User: The target is a bacterial NifU-like domain protein: MYSKQVMEHFTRPRNVGYIDNPSVAIQYGDPTCGDCLLVFLLIEEDVIRDMKYKVLGCAAAIATASITSEMAIGRTLEQAMELTEKEVAVALGGLPPQKMHCSNLAVGALKAALRVYLAGDNPPDAVVSARGRASNHPPESDC

The starting design is a 64-residue minibinder: EKNFKFMLTRQQKYDIMKEYVDDLKDLYTDEEIIDIVHYLMFEFFYVNIDDDEFDAIMKEILSQ

Folding the sequences together gives this model.
């Protein structure tokens, strides 16, 4: 079902964890409804210097969070806002159709974190809960 | 730096662990699956679970 890249990132995820005093921290999703992702960014000079996360979700959600963190580090905020779920799925060698909704979590969370940072809504030591407005269609089993 | 913990019901823990076992079953031994899922639940996710509950849920899943 899953590609070798998905299985590698699922069982050996990269950049898992927290950042002390991050530029922004968010919770994306609701753990009571399904997949949930914590994202921590360190941003310096308009560049993502580091990205850490904790994800609760299916193998696809874990793998996409892992590869998204690798793809985001080193990008400017503008470049990171341009990152798409399709690019992430391609980098993973594709995803099963029934798992594509799980892949949206990481990209959505990254963009939500960037929006929070740019708006200046929260102090860096607080986790901001963000539910994506871009997902107006209720996922069947996901938040 | 936050000690965030995902607060799940037992059924939620069972459901996610079952899905992981099913994804790993054709590629790994039961011992390897237990180690991978243990890492995910205790080190990766940091959920409200202890070794007694983990063992009980895994035993239920693997007995099927």
């Amino acid at each position: 079902m899953y590609s070798k890249q998905v299985m590698e990132h699922f069982t050996r995820p990269r950049n898992v964890g927290y950042i002390d005093n991050p530029s922004v921290a968010i919770q994306y999703g609701d753990p009571t409804c399904g997949d949930c992702l914590l994202v921590f960014l360190l941003i310096e000079e308009d560049v993502i210097r580091d990205m850490k996360y904790k994800v609760l979700g299916c193998a696809a959600a874990i793998a996409t969070a892992s590869i998204t963190s690798e793809m985001a580090i080193g990008r400017t905020l503008e470049q990171a806002m341009e990152l798409t779920e399709k690019e992430v799925a391609v980098a993973l060698g594709g995803l099963p159709p029934q798992k594509m909704h799980c892949s949206n979590l990481a990209v959505g969370a990254l963009k939500a974190a960037l929006r929070v940072y740019l708006a200046g809504d929260n102090p860096p030591d607080a986790v901001v809960s963000a539910r994506g407005r871009a997902s107006n269609h209720p996922p069947e089993s996901d938040c | 730096e936050k000690n965030f913990k995902f607060m799940l019901t037992r059924q939620q823990k069972y459901d996610i662990m079952k899905e992981y076992v099913d994804d790993l079953k054709d590629l790994y031994t039961d011992e390897e699956i237990i180690d991978i899922v243990h890492y995910l639940m205790f080190e990766f996710f940091y959920v409200n679970i202890d070794d007694d509950e983990f063992d009980a849920i895994m035993k239920e899943i693997l007995s099927q």

Where does it sit on the target?

Model: All structures and binding outcomes here are computed rather than measured. The binder's first two helices cover a largely nonpolar surface that includes target Met7, Phe10, Thr11, Pro13 and Ile62. Its opening loop and the end of helix 2 meet the target strand running from Lys54 to Leu56. Binder Tyr20 hydrogen-bonds to the backbone of target Gly57, just beyond that strand.

User: What does D23L do in the binder's first helix?

Model: This mutant ranks far lower than the start. Binder Asp23 rests against target Tyr2, but with leucine the complex has no reliable predicted arrangement, so there are no new contacts to explain the drop. The start remains the running best.

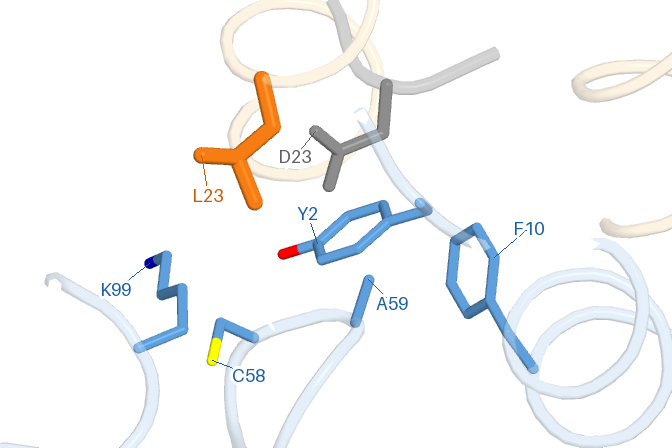
D23L with target Tyr2, Phe10 and Lys99, showing the old side chain in gray, the new one in orange and target residues in blue. Each close-up shows one of several predicted models, with close polar atoms joined by dashes; a bond that most other predictions lack is treated as absent in the text.

User: What about E1N at the binder's tip, together with Q12N in helix 1?

Model: Predicted affinity is about the same. Binder Glu1 only grazes target Tyr18, whereas Asn1 lies against target Val127. Shortening binder Gln12 to asparagine removes a hydrogen bond to the backbone of target Thr32. The effects may cancel or both be small, and neither substitution is kept.

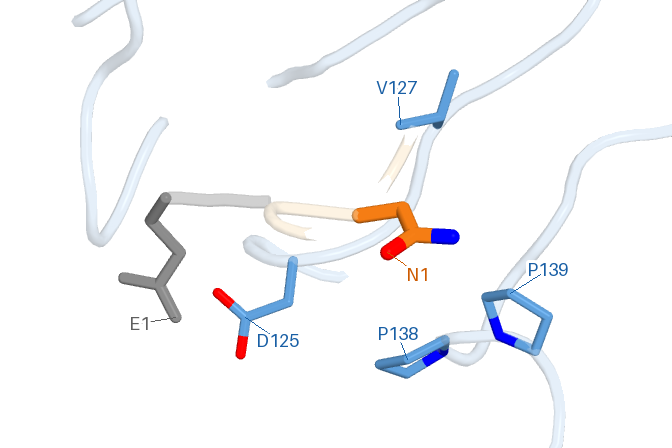
E1N near target Asp125 and Val127, with the old binder laid onto the new pose.

User: How does D23G fare?

Model: It underperforms the start in silico and is set aside. Glycine has no side chain to maintain the contact with target Tyr2, and it may also loosen helix 1. Since leucine fares poorly too, simply filling this position seems insufficient.

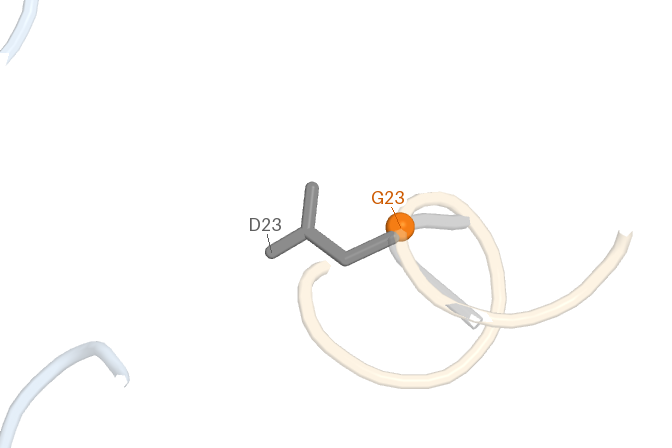
D23G, with the old binder superimposed on the new pose and no target residue close enough to draw.

User: And E1R, which reverses the first side chain's charge?

Model: The mutant ranks about level with the start, which stays the running best. Binder Arg1 gives up the faint touch on target Tyr18 and finds no lasting partner, suggesting that charge matters little at this tip.

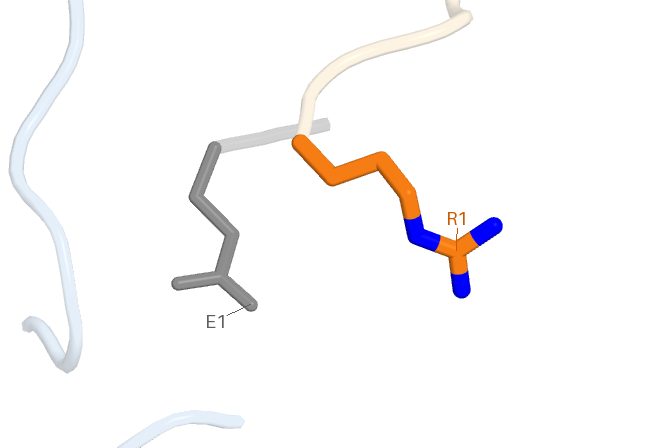
E1R, with the old binder overlaid on the new pose and no target residue near enough to show.

User: What happens with K2F in the opening loop and F45S just after helix 2?

Model: Predicted affinity is higher, and this mutant becomes the running best. Binder Lys2 hydrogen-bonds to the backbone of target Asp125, while Phe2 instead settles against target Tyr18, Phe40 and Val127, a patch well suited to an aromatic ring. Binder Phe45 leans on target Val55, Leu56 and Ile62, while the small, polar Ser45 hydrogen-bonds to the Val55 backbone. The substitutions arrive together, so neither can take the credit alone.

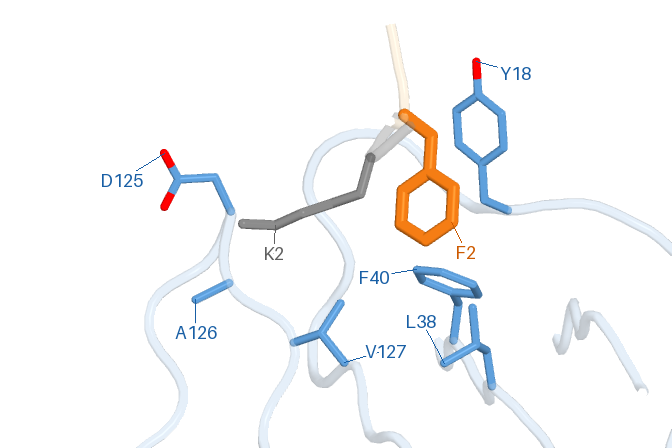
K2F with target Tyr18, Phe40, Asp125 and Val127.

User: How about Y46N in the loop after helix 2, with D55E in helix 3?

Model: The ranking is essentially unchanged, and the pair is not carried forward. Binder Tyr46 brushes target Lys54, and Asn46 touches target Tyr18 just as lightly. Binder position 55 has no stable contact with either acidic side chain, so little changes at the interface.

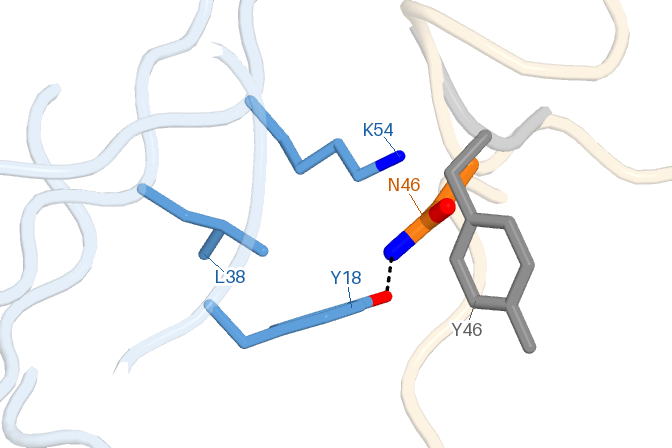
Y46N with target Tyr18, Leu38 and Lys54.

User: What does L40I do in helix 2?

Model: It outperforms the running best in silico and takes its place. Binder Leu40 and Ile40 both sit against target Phe10, so the contacts alone do not explain the gain. Isoleucine is the same size but branches closer to the backbone, which may fit this nonpolar surface more closely.

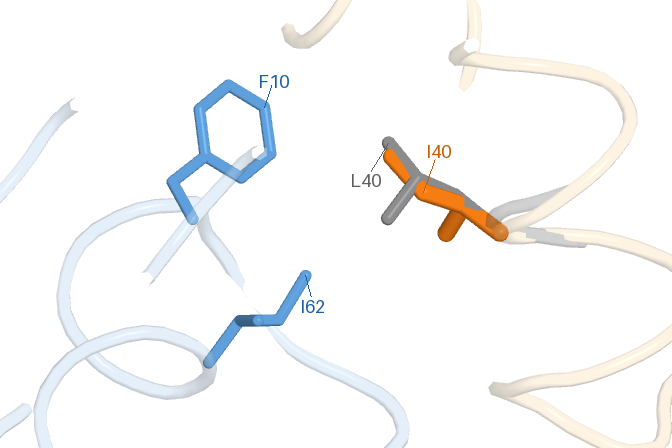
L40I with target Phe10 and Ile62.

User: And E19Y in helix 1, combined with L27F in the following loop?

Model: Predicted affinity is far lower, so both are dropped. Binder Glu19 forms a salt bridge with target Lys99, whereas the uncharged Tyr19 holds no steady contact. Binder Phe27 retains leucine's contact with target Met7 and also reaches Met1. Elsewhere, binder Leu8 gains contact with target Pro31 and binder Tyr20 with target Gly57, but binder Ile36 leaves target Thr11. The lost salt bridge is a plausible cause, though the bulkier Phe27 could also be responsible.

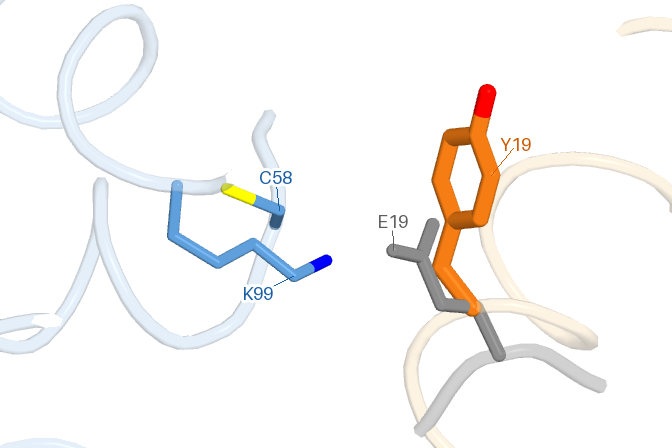
E19Y with target Cys58 and Lys99.

User: What comes of F2Y, which adds a hydroxyl to that ring?

Model: It performs about the same in silico, and Phe2 stays. In this comparison binder Phe2 lies against target Tyr18, while Tyr2 also reaches target Pro22, Ala25, Phe40 and Val127. Either ring seems acceptable, and the wider footprint brings no clear advantage.

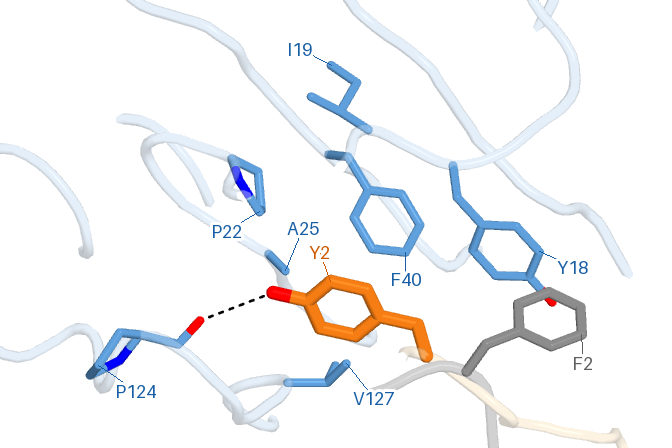
F2Y with target Tyr18, Pro22, Ala25, Phe40 and Val127.

User: How does I36S in helix 2 compare?

Model: This mutant ranks lower, so Ile36 is retained. The binder's isoleucine rests on target Thr11, and the smaller, polar serine does not sustain that contact. Binder Leu27 also parts from target Met7, although binder Gln12 gains a hydrogen bond to the backbone of target Thr32. Losing nonpolar contact along the target helix probably accounts for the drop.

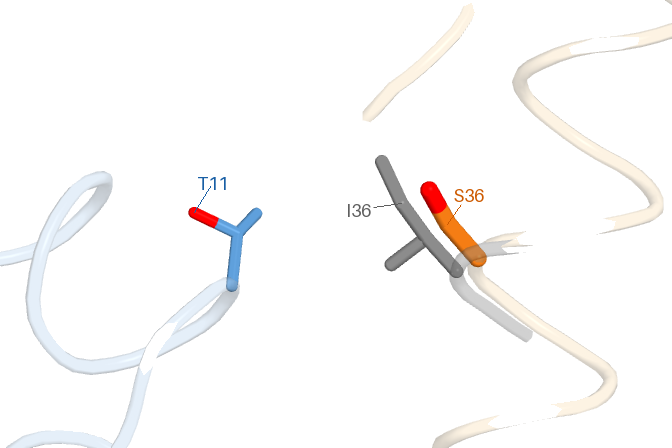
I36S with target Thr11.

User: What about Y46P?

Model: Predicted affinity is higher, making this the running best. Binder Tyr46 only skims target Tyr18 and Lys54, whereas Pro46 nestles against Lys54. Binder Phe6 also gains contact with target Val55. Proline restricts the backbone and may hold this loop in a shape that suits the target strand. That would fit the unchanged ranking of the earlier mutant containing Asn46, which removes the aromatic ring without adding rigidity.

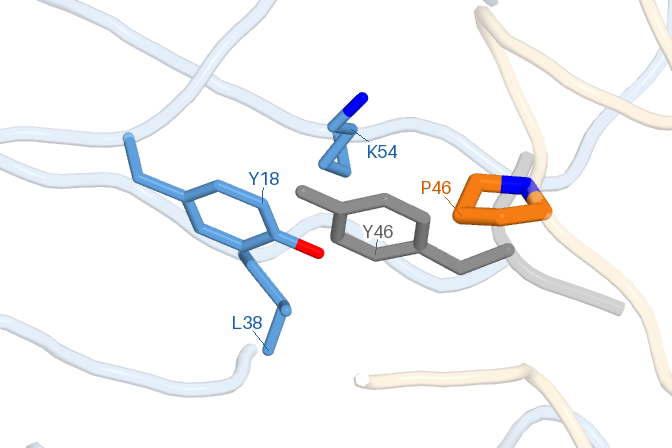
Y46P with target Tyr18, Leu38 and Lys54.

User: What is the effect of I36H?

Model: It underperforms the running best in silico and is not kept. Binder His36 makes only glancing contact with target Thr11, where isoleucine sits snugly. New contacts from binder Phe4 to target Gln27 and from binder Phe44 to target Ile62 do not compensate. Together with the serine result, this suggests a preference for an aliphatic side chain, perhaps to meet threonine's methyl group.

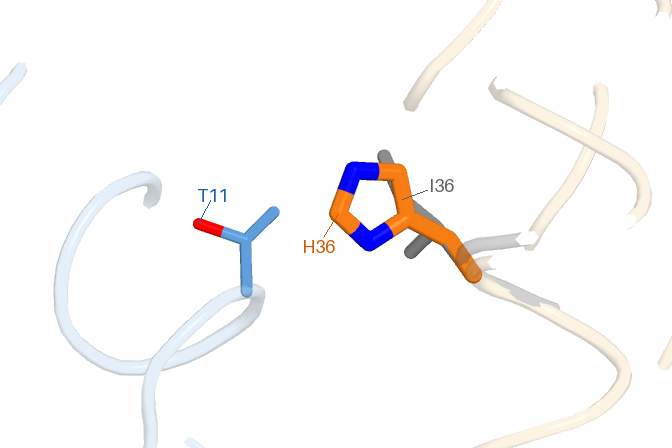
I36H with target Thr11.

User: And L8F in the opening loop?

Model: The mutant ranks far lower, and Leu8 stays. Both side chains touch target Leu56. Binder Phe6 loses its contact with target Val55, while binder Phe44 gains one with target Ile62. The larger ring may disturb how the loop lies along the strand, but these shifts do not clearly explain so large a drop.

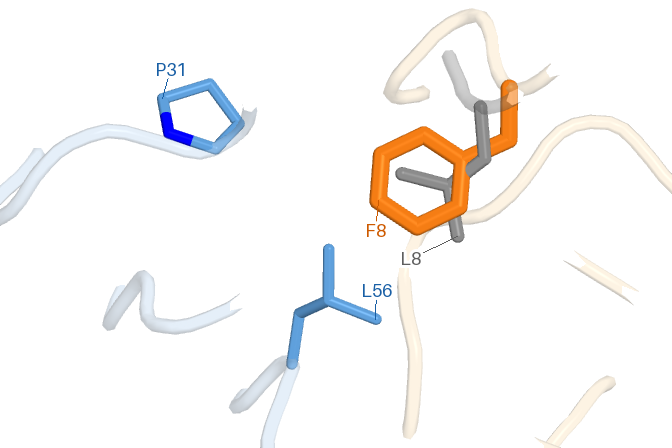
L8F with target Pro31 and Leu56.

User: How do L24K in helix 1 and E43M in helix 2 fare together?

Model: Predicted affinity is far lower, and neither is carried forward. In the running best, binder Leu24 lies against target Phe10, and binder Glu43 makes a backbone hydrogen bond with target Lys54. The mutant cannot be placed on the target with confidence. Burying a charged lysine beside Phe10 could be costly, but its effect cannot be separated from that of E43M.

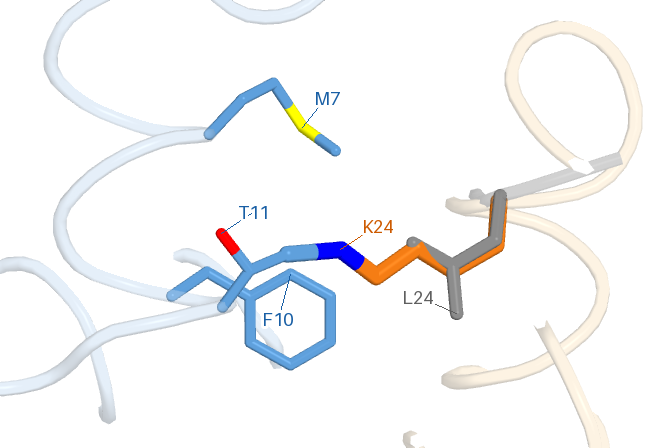
L24K with target Met7, Phe10 and Thr11.

User: What does L24I do by itself?

Model: It ranks lower than the running best, which keeps Leu24. Leucine makes solid contact with target Phe10, while isoleucine only brushes Phe10 and Met7. Binder Leu27 also loses target Met7, although binder Phe44 gains target Ile62. Shape appears to matter along with hydrophobicity, since the same swap raises predicted affinity at binder position 40.

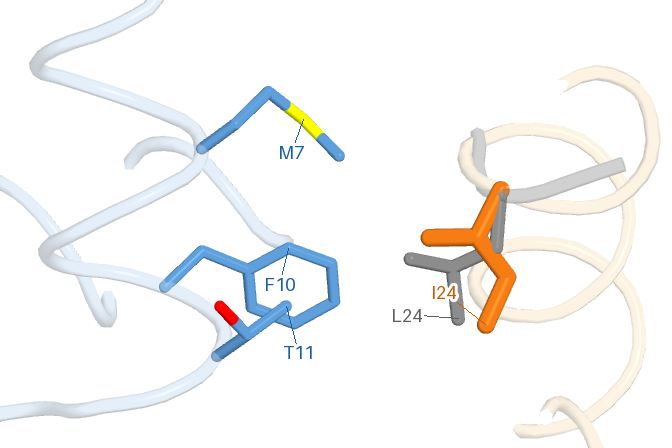
L24I with target Met7, Phe10 and Thr11.

User: What about F44V at the end of helix 2?

Model: It outperforms the running best by a large margin in silico and replaces it. Binder Phe44 contacts target Thr11, Pro13 and Val16. Val44 keeps Pro13 and Val16, trades Thr11 for Ile62, and preserves the hydrogen bond between its backbone and that of target Val55. Around it, binder Tyr28 now meets target Thr11, and binder Tyr39 meets target Pro13. Binder Phe2 gains target Lys54 and loses Val127. The compact valine may let the binder settle closer, with other side chains covering the surface that the ring vacates.

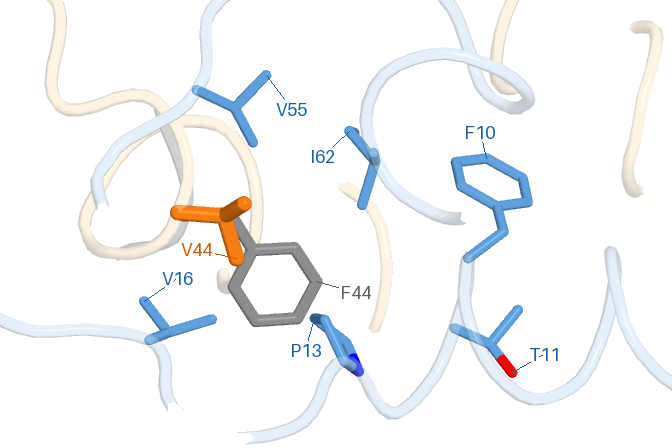
F44V with target Thr11, Pro13, Val16, Val55 and Ile62.

User: How does Y39F in helix 2 compare?

Model: Predicted affinity hardly changes, so Tyr39 stays. Both rings lie against target Pro13, which suggests that the hydroxyl contributes little.

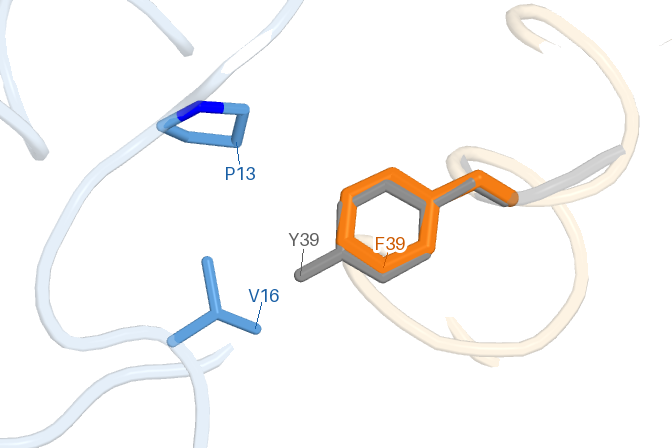
Y39F with target Pro13 and Val16.

User: Which design ranks highest overall?

Model: The mutant carrying K2F, L40I, F44V, F45S and Y46P. It ranks far higher than the start, and its interface is predicted with confidence.

Its sequence is: EFNFKFMLTRQQKYDIMKEYVDDLKDLYTDEEIIDIVHYIMFEVSPVNIDDDEFDAIMKEILSQ

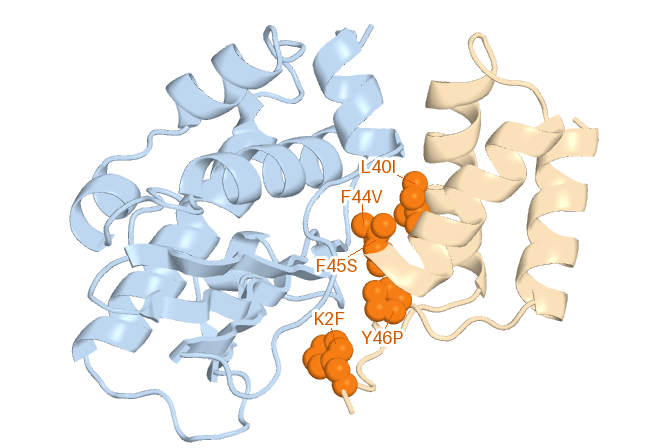
The whole final complex, with the target in pale blue, the binder in pale orange and the side chains that differ from the start as orange spheres.

User: What does this target want from a binder?

Model: The predictions favor closely fitted nonpolar side chains over target Phe10, Pro13, Val16 and Ile62. On the binder, that means leucine at 24, isoleucine at 40 and especially valine rather than phenylalanine at 44. Binder Ile36 suits target Thr11, and either tyrosine or phenylalanine at binder position 39 can cover Pro13. Binder Tyr20 also lies against Phe10 and Ile62, though no mutant tests it.

Along the target strand from Lys54 to Leu56, the favored design makes hydrogen bonds involving the backbone through binder positions 43 to 45, followed by proline at 46. Binder Phe6 and Leu8 cover target Leu56, and an aromatic ring at binder position 2 meets target Tyr18 and Phe40. The gain from Phe2 and Ser45 is supported only as a pair. On helix 1, the predictions favor keeping binder Asp23 beside target Tyr2 and, less certainly, binder Glu19 opposite target Lys99.

They argue against phenylalanine at binder position 8, leucine or glycine at 23, isoleucine at 24, and serine or histidine at 36. The pairs E19Y with L27F and L24K with E43M are also disfavored. Across these mutants, predicted affinity appears to depend more on side-chain fit than on added bulk.